# A nanobody against Rheinheimera TonB

The target is the energy transducer TonB from Rheinheimera sp.: MKKSCLLLVSAIISSSACSNLNQSSEIEYLDLVGDKEAVESYWVVDRVVVPGYPATAGKNGISGCVEFTLIIDANGKPQNMAVIKSFPGSTFNKKAYEALRKFRWAPGASNTQKQPVLTTIQLDFTTQKSVNHAEAYSACKI

The starting nanobody, numbered sequentially rather than by an antibody scheme: EVQLVESGGGVVQPGGSLRLSCVASRINFSLREMAWYRQTPGNQRDWLATINHGGTTRYADSVKGRFTVSRDNAKNTVYLQMNSLRPEDTALYYCRDKFYGYWGQGTLVTVSS

The predicted pose of the binder on its target:
């Protein structure tokens, strides 16, 4: 055993584990983008959260959507959430993110290995008095 | 495969009523936010009503007070009760699972004398 490792026990006990601590690991996943039925066979949604509506968008009658890519990890939690589409602009991004990060999945009956998957999810925002319904339908199919 | 199957459309006189049903298969229905849309020829689909997994409902102004959305989780079914129908309610009616954006094939409602 090298003396430098012992010298750093109080500060660098993680020195011999340093290579593991200094390296990021990628989540290994199966890419199921575009195949929602396959996603549902691997992971069954177990908790959903209804997003709040941004006050200004609600008052102004603005409908829209946010679509994310995400990995459903081995614990059924969303990871690596990234916006890939949003309309209008970033109006709904914060409320959509706040909701989606609280979603949970349980493994499907045949997913005993808890295989992580990459997928997309779109969160829709519709309001009773939409002044932009044609544009929202065109962008979001809502 | 996931299927949403609408039924209950038909021809009705103005002022009449219809009840639409949408039966979902192969989804975890009780956790899904479900919605009704309609489409007239030459136009985009219009949102009408939404019911979330907890039973909270929202309606477009054009149908509020006349249409009622409800769900029966034991039957994997969402309903649209349509009262006081008008000729402008003539359309193809779709249900939608808003979780992944699945659509049914639609059921036709015609309101005419």
């Amino acid at each position: 055993m090298k003396k430098s490792c012992l010298l750093l026990v109080s500060a660098i006990i993680s020195s011999s584990a340093c290579s593991n601590l200094n390296q990021s690991s990628e989540i290994e996943y199966l890419d199921l983008v575009g195949d929602k039925e396959a996603v549902e066979s691997y992971w069954v949604v177990d908790r959903v959260v209804v997003p709040g509506y941004p006050a200004t968008a609600g008052k102004n009658g603005i409908s829209g959507c946010v679509e994310f890519t995400l990995i459903i990890d081995a614990n059924g939690k969303p990871q690596n959430m990234a916006v890939i589409k949003s309309f209008p602009g970033s109006t709904f991004n914060k409320k959509a993110y706040e909701a989606l990060r609280k979603f949970r999945w349980a493994p499907g009956a045949s997913n005993t290995q808890k295989q992580p998957v990459l997928t997309t999810i779109q969160l829709d925002f519709t309001t009773q008095k939409s002044v932009n319904h044609a544009e929202a339908y065109s962008a979001c199919k809502i | 495969e996931v299927q949403l199957v609408e039924s209950g459309g038909g021809v009705v006189q103005p002022g009449g009523s219809l009840r639409l049903s949408c039966v979902a298969s192969r989804i975890n229905f009780s956790l899904r936010e479900m919605a009704w849309y309609r489409q007239t020829p030459g136009n985009q689909r219009d949102w009408l009503a939404t019911i979330n997994h907890g039973g909270t409902t929202r309606y477009a102004d054009s149908v509020k007070g006349r249409f009622t959305v409800s769900r029966d989780n034991a039957k994997n079914t969402v309903y649209l009760q349509m009262n006081s129908l008008r000729p402008e309610d003539t359309a193809l009616y779709y249900c939608r699972d808003k979780f992944y954006g699945y659509w049914g094939q639609g059921t036709l409602v015609t309101v005419s004398s």

All structures and binding effects described here are computed, not measured.

## CDR2 and the target's T126 loop

The first mutant carries R58K and is predicted to bind more tightly than the starting design. In CDR2, R58 hydrogen-bonds to both the backbone and the side chain of target T126, whereas lysine keeps only the backbone bond. Elsewhere, binder R96 gains packing on target K141. These small shifts do not clearly explain the gain. R58K enters the baseline, the best design so far.

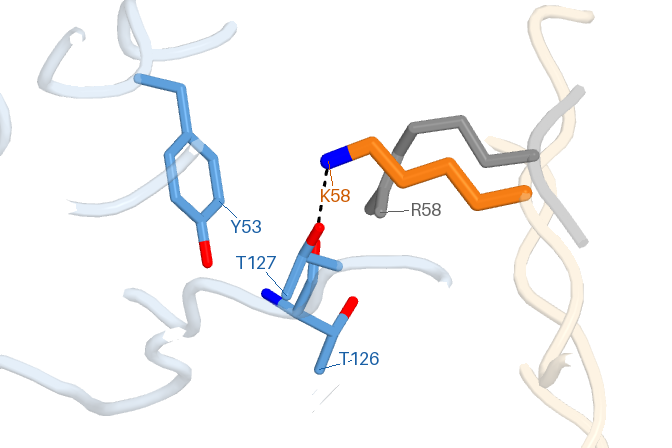
R58K beside target Y53, T126 and T127, with the old side chain gray, the new one orange and target residues blue. Each close-up shows one of several predicted models, with close polar atoms joined by dashes; the description keeps to bonds found in a majority of the models.

## CDR3 and its neighbors

With K98R and F99L in CDR3, the modelled complex appears more stable than the baseline. R98 keeps lysine's packing and salt bridge with target D124, and its broader guanidinium group adds a hydrogen bond to T126. F99 lies against target V45, V48, F103 and I121, while the smaller leucine retains only V45. Binder Y100 also gains a hydrogen bond to target W105. This mutant cannot divide the credit between the mutations, and both are carried forward.

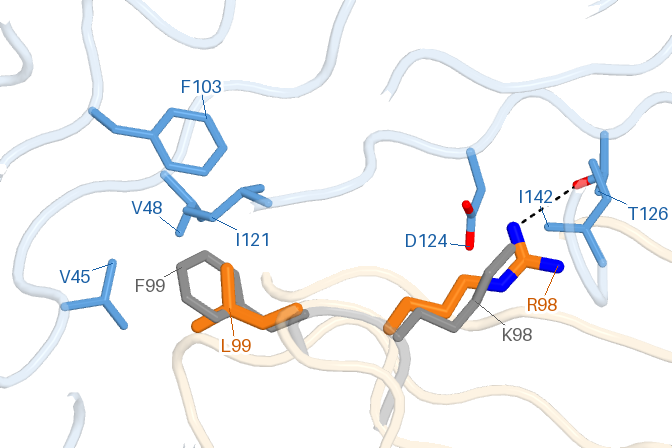
K98R and F99L among target V45, V48, F103, I121, D124 and T126.

Predicted binding after R98N and Y102Q is weaker. The short, neutral N98 only grazes target Q122 and D124, losing the salt bridge and the T126 bond. Q102 just brushes target K36, where tyrosine covers K36, E37 and E40 and hydrogen-bonds to E40. Binder V2 and R96 also lose hydrogen bonds, to target E37 and K141 respectively. Either mutation could be responsible, and neither is kept.

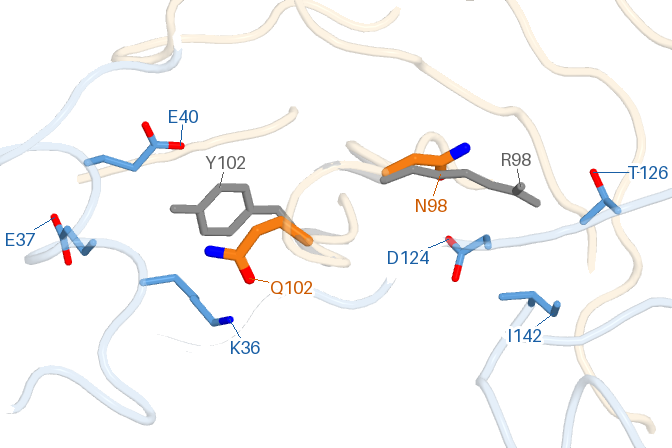
R98N and Y102Q with target K36, E37, E40, D124 and T126.

## CDR1 and the target's V45 strand

Computed engagement of the target falls sharply with L31S and R96F. In the baseline, L31 of CDR1 packs on target V45 and D46, and R96 of CDR3 hydrogen-bonds to the backbone of K141. The mutant has no reliable pose, so its contacts cannot be read. Serine offers little packing surface and phenylalanine has no side-chain hydrogen-bond donor, so either may contribute.

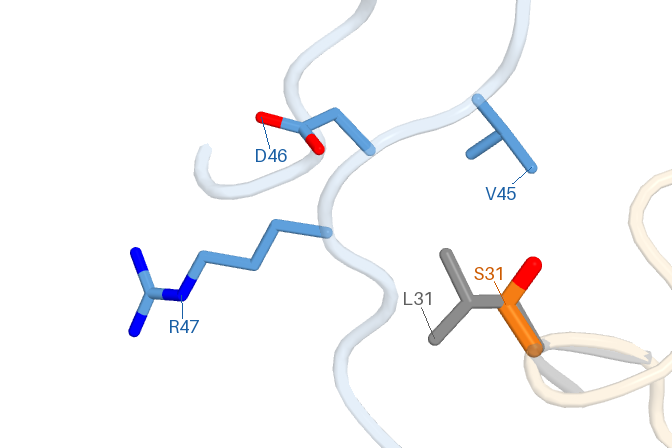
L31S laid onto the earlier design's pose, near target V45, D46 and R47.

For L31M with Y59Q, the predicted call is better. Methionine keeps the contacts with target V45 and D46 and extends to R47 and V48, plausibly because its long, flexible chain can follow the strand. In CDR2, position 59 only skims target Q128 as either residue. The contacts point toward M31, although it is not tested alone. Both mutations join the baseline.

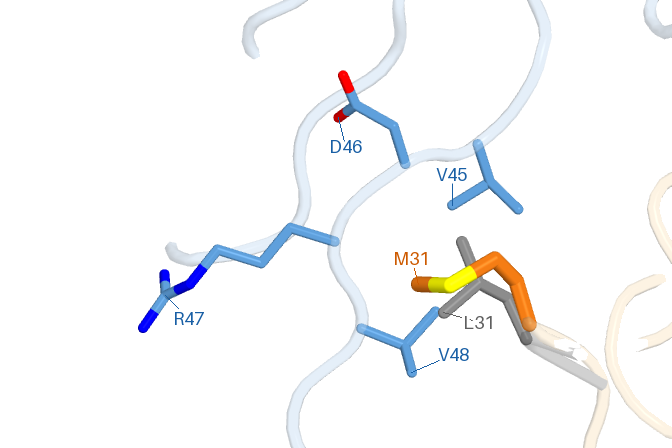
L31M along target V45, D46, R47 and V48.

## CDR3 between the target's strands and helix

The next mutant, the reversion L99F, is expected to bind more loosely than the baseline. Phenylalanine adds target F103 and I121 to leucine's contact with V45, but binder M31 loses target R47 and binder N52 loses target V50. The ring may fill this hydrophobic patch at the cost of how the neighboring loops sit. More contact at one position need not improve the whole interface, and L99 stays.

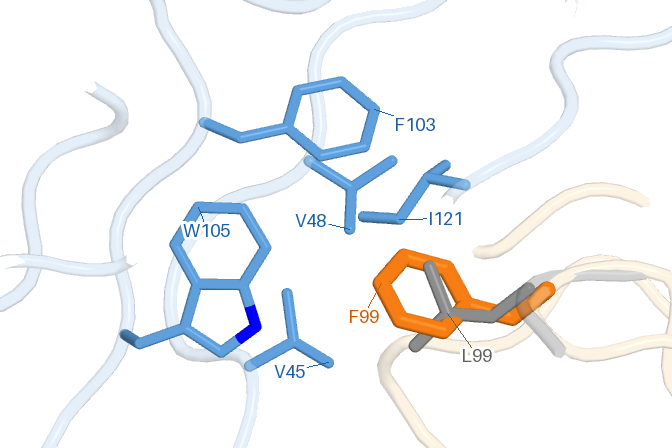
L99F among target V45, V48, F103, W105 and I121.

Carrying Y102L, the complex appears far less stable in the prediction. Tyrosine packs on K36 and E40 of the target helix and hydrogen-bonds to E40, while leucine makes no lasting contact. Binder V2 loses its backbone bond to target E37 and M31 loses R47. New contacts from binder E1 and L99 do not compensate. This single mutation suggests that the helix needs tyrosine's reach, its hydroxyl, or both.

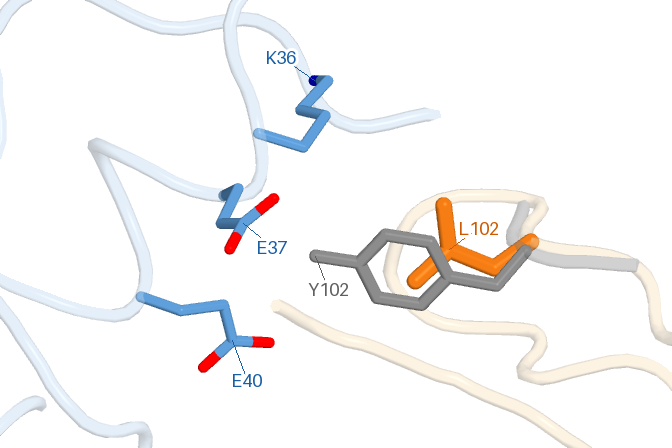
Y102L facing target K36, E37 and E40.

Modelled binding after R98F is weaker. Phenylalanine sits at the fringe of target Q122 and D124, without arginine's packing, salt bridge or T126 bond. Binder K58 picks up another hydrogen bond to T126, but that is not enough. Since asparagine loses the same contacts, this acidic site seems to want a long, positive side chain rather than bulk or polarity alone.

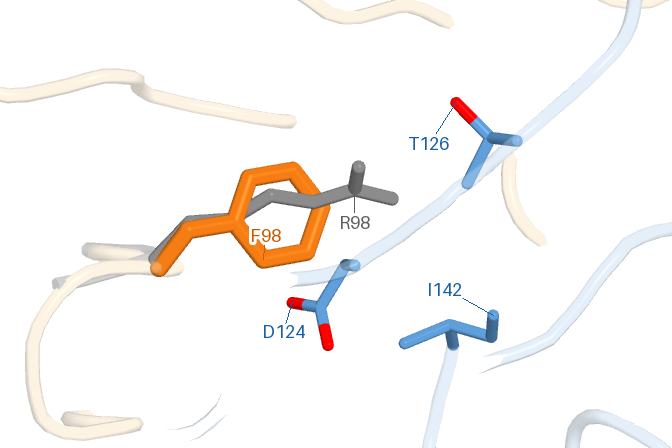
R98F near target D124, T126 and I142.

Predicted engagement wanes in the Y100D and Y102F mutant. D100 forms a salt bridge with target K36, but it puts a negative charge beside E40 and gives up tyrosine's packing on E40 and I121 and its bond to W105. F102 packs on K36 and E37 but has no hydroxyl to offer E40. The new ion pair apparently cannot repay these combined losses, so both tyrosines remain.

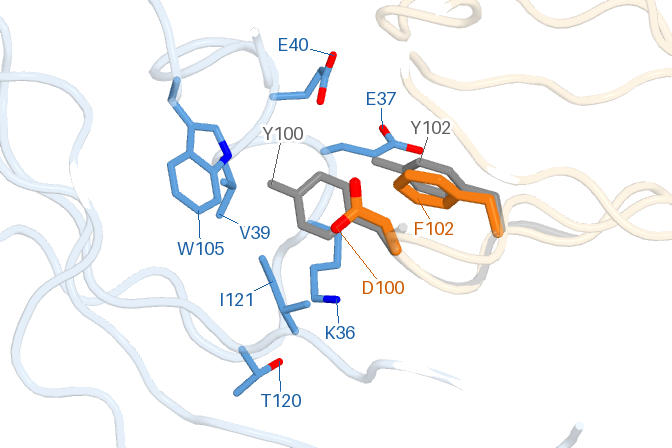
Y100D and Y102F with target K36, E37, E40, W105 and I121.

## CDR3 together with the other loops

For H53F with Y102R, the computed call is much worse. In CDR2, position 53 packs on target V48 as either residue. R102 makes a salt bridge with target E40 but loses tyrosine's packing on the helix. Binder R98 also loses its packing on D124 and its bond to T126, while gaining a bond to the D124 backbone. Charge pairing may be a poor substitute for the ring, though H53F could share the blame.

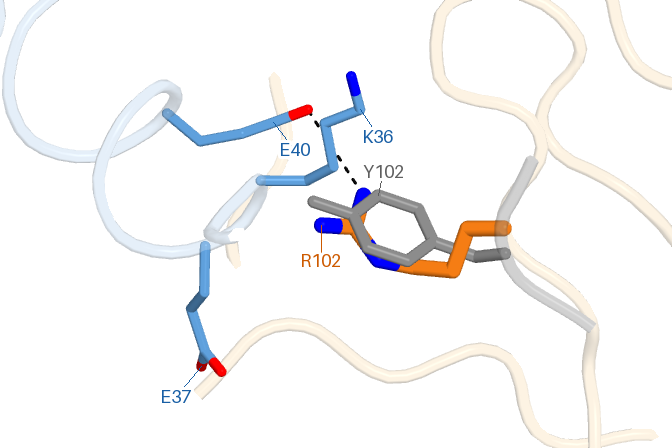
Y102R facing target K36, E37 and E40.

The mutant with N28R and M31L in CDR1 is a looser predicted binder than the baseline. R28 preserves asparagine's packing on target V44 and its bond to the V45 backbone, and adds a salt bridge with D46. L31 contacts V45, D46 and V48 but misses R47. Farther away, binder Y37 gains contacts, while N52 loses target V50 and R96 loses its salt bridge with D124. The effects are too scattered to assign to one mutation.

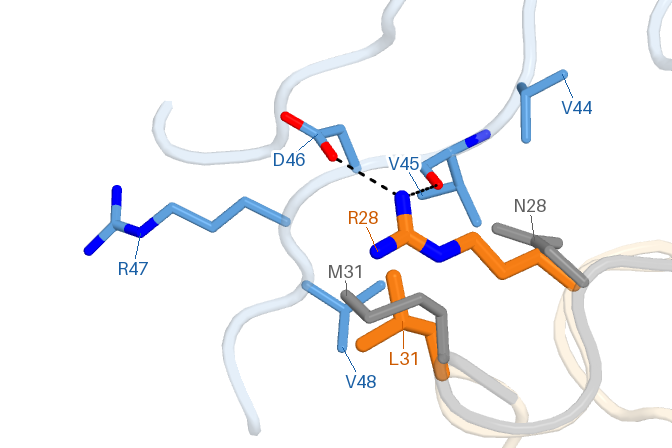
N28R and M31L along target V44, V45, D46, R47 and V48.

With I27Y and L99I, the modelled complex looks far less stable. In CDR1, position 27 hardly reaches target E40 before or after. I99 packs on target V48 instead of V45, and binder Y102 loses its bond to E40, D61 its backbone bond to Q128, and M31 its contact with R47. Isoleucine's branch near the backbone may reposition CDR3, but an effect of Y27 on CDR1 cannot be excluded.

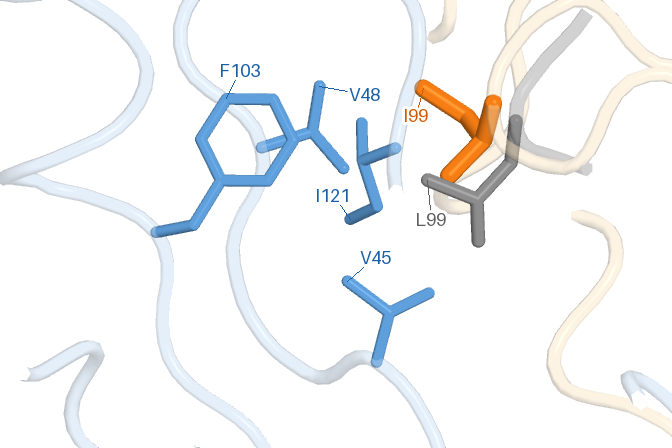
L99I among target V45, V48, F103 and I121.

Expected binding after R32P and L99A is much weaker, and no trustworthy pose emerges. Proline removes the charge that pairs CDR1 with target E40 and constrains the backbone. Alanine has little with which to replace leucine's packing on V45. Either could unsettle the complex.

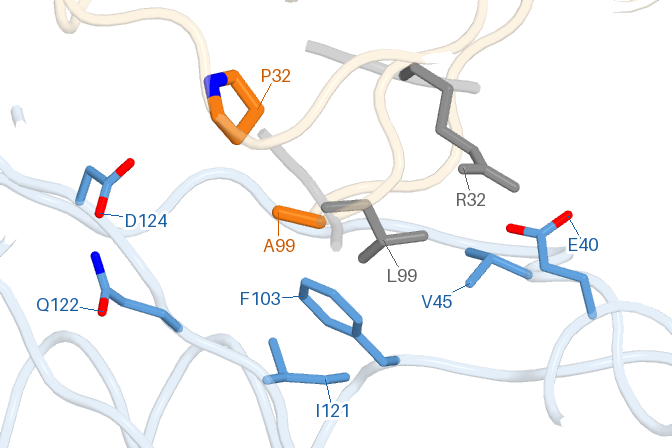
R32P and L99A with target E40, V45, F103 and I121.

Computed engagement drops steeply with L99N and Y100F, again leaving the pose uncertain. Asparagine puts a polar amide where leucine meets target V45, and phenylalanine lacks the hydroxyl that probably links Y100 to target W105. These are chemical expectations only, since the mutant's contacts are unknown.

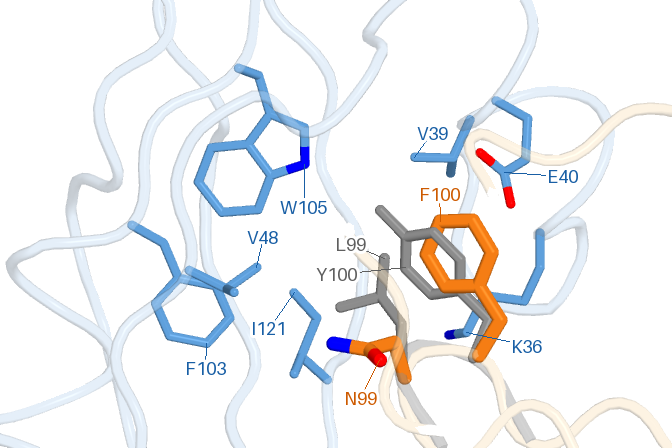
L99N and Y100F laid onto the earlier design's pose, near target K36, E40, V48, F103, W105 and I121.

For K58R with L99Y, the predicted call is far worse. Position 58 bonds to the backbone of target T126 either way. Y99 leaves V45 for V48, F103 and I121, while binder M31 loses R47 and Y102 loses its bond to E40. As with phenylalanine, a ring at 99 may displace neighboring contacts. The mutant also undoes the favorable R58K, so tyrosine need not account for the whole loss.

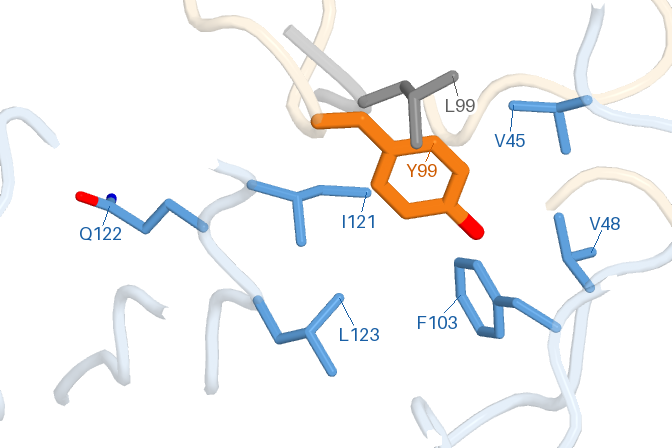
L99Y among target V45, V48, F103 and I121.

The mutant carrying Y100R and Y102P is predicted to bind much more loosely than the baseline, and it cannot be placed with confidence. It removes both tyrosines that cover target K36 and E40, along with their hydrogen bonds to W105 and E40. Arginine might also repel K36, and proline might distort the end of CDR3.

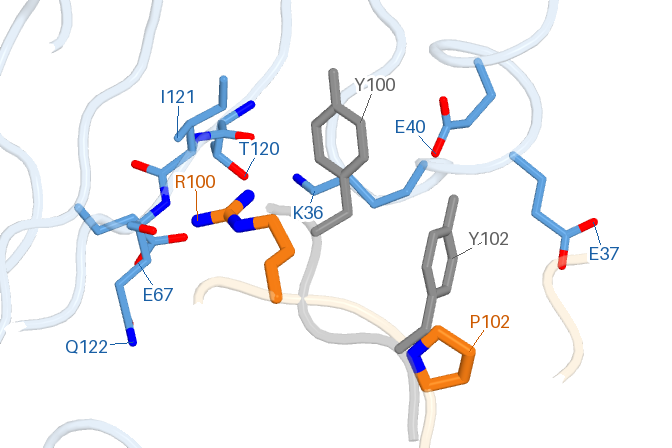
Y100R and Y102P laid onto the earlier design's pose, near target K36, E37, E40 and I121.

## The whole interface

The best design carries L31M, R58K, Y59Q, K98R and F99L. It is predicted to bind far better than the start, with a confidently modelled interface.

Its sequence is: EVQLVESGGGVVQPGGSLRLSCVASRINFSMREMAWYRQTPGNQRDWLATINHGGTTKQADSVKGRFTVSRDNAKNTVYLQMNSLRPEDTALYYCRDRLYGYWGQGTLVTVSS

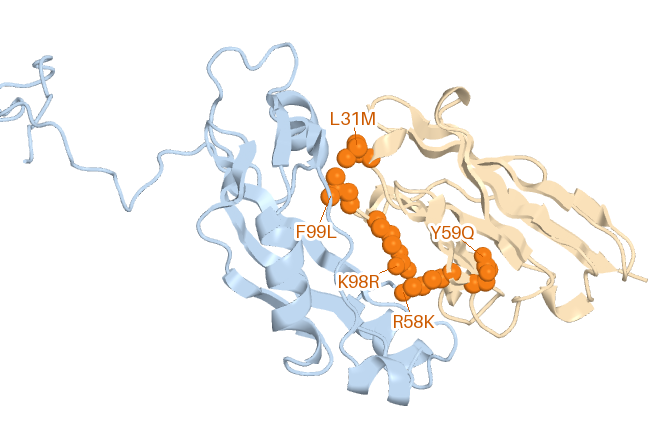
The final complex, with the target pale blue, the binder pale orange and side chains that differ from the start as orange spheres.

The predictions favor a binder whose CDR3 spans the target's helix, hydrophobic patch and acidic D124. The clearest preferences, each supported by a single mutation, are tyrosine at 102 against target K36 and E40, arginine at 98 against D124 and T126, leucine over phenylalanine at 99 against V45, and lysine over arginine at 58 beside T126.

Paired mutations give less direct support for tyrosine at 100 near target I121 and W105, a long, flexible hydrophobic residue at 31 along V45 to V48, and arginines at 32 and 96 facing E40 and D124. Binder framework residues Y37, Q44, R45, W47 and D61 also meet the target between T126 and I142, but their preferences are untested.

The predictions argue against rings at 99, neutral residues at 98 and replacing either interface tyrosine of CDR3. Isoleucine, alanine and asparagine at 99 also fare poorly, though only alongside other mutations. An added salt bridge or extra packing is not enough in these models when established contacts are lost in exchange.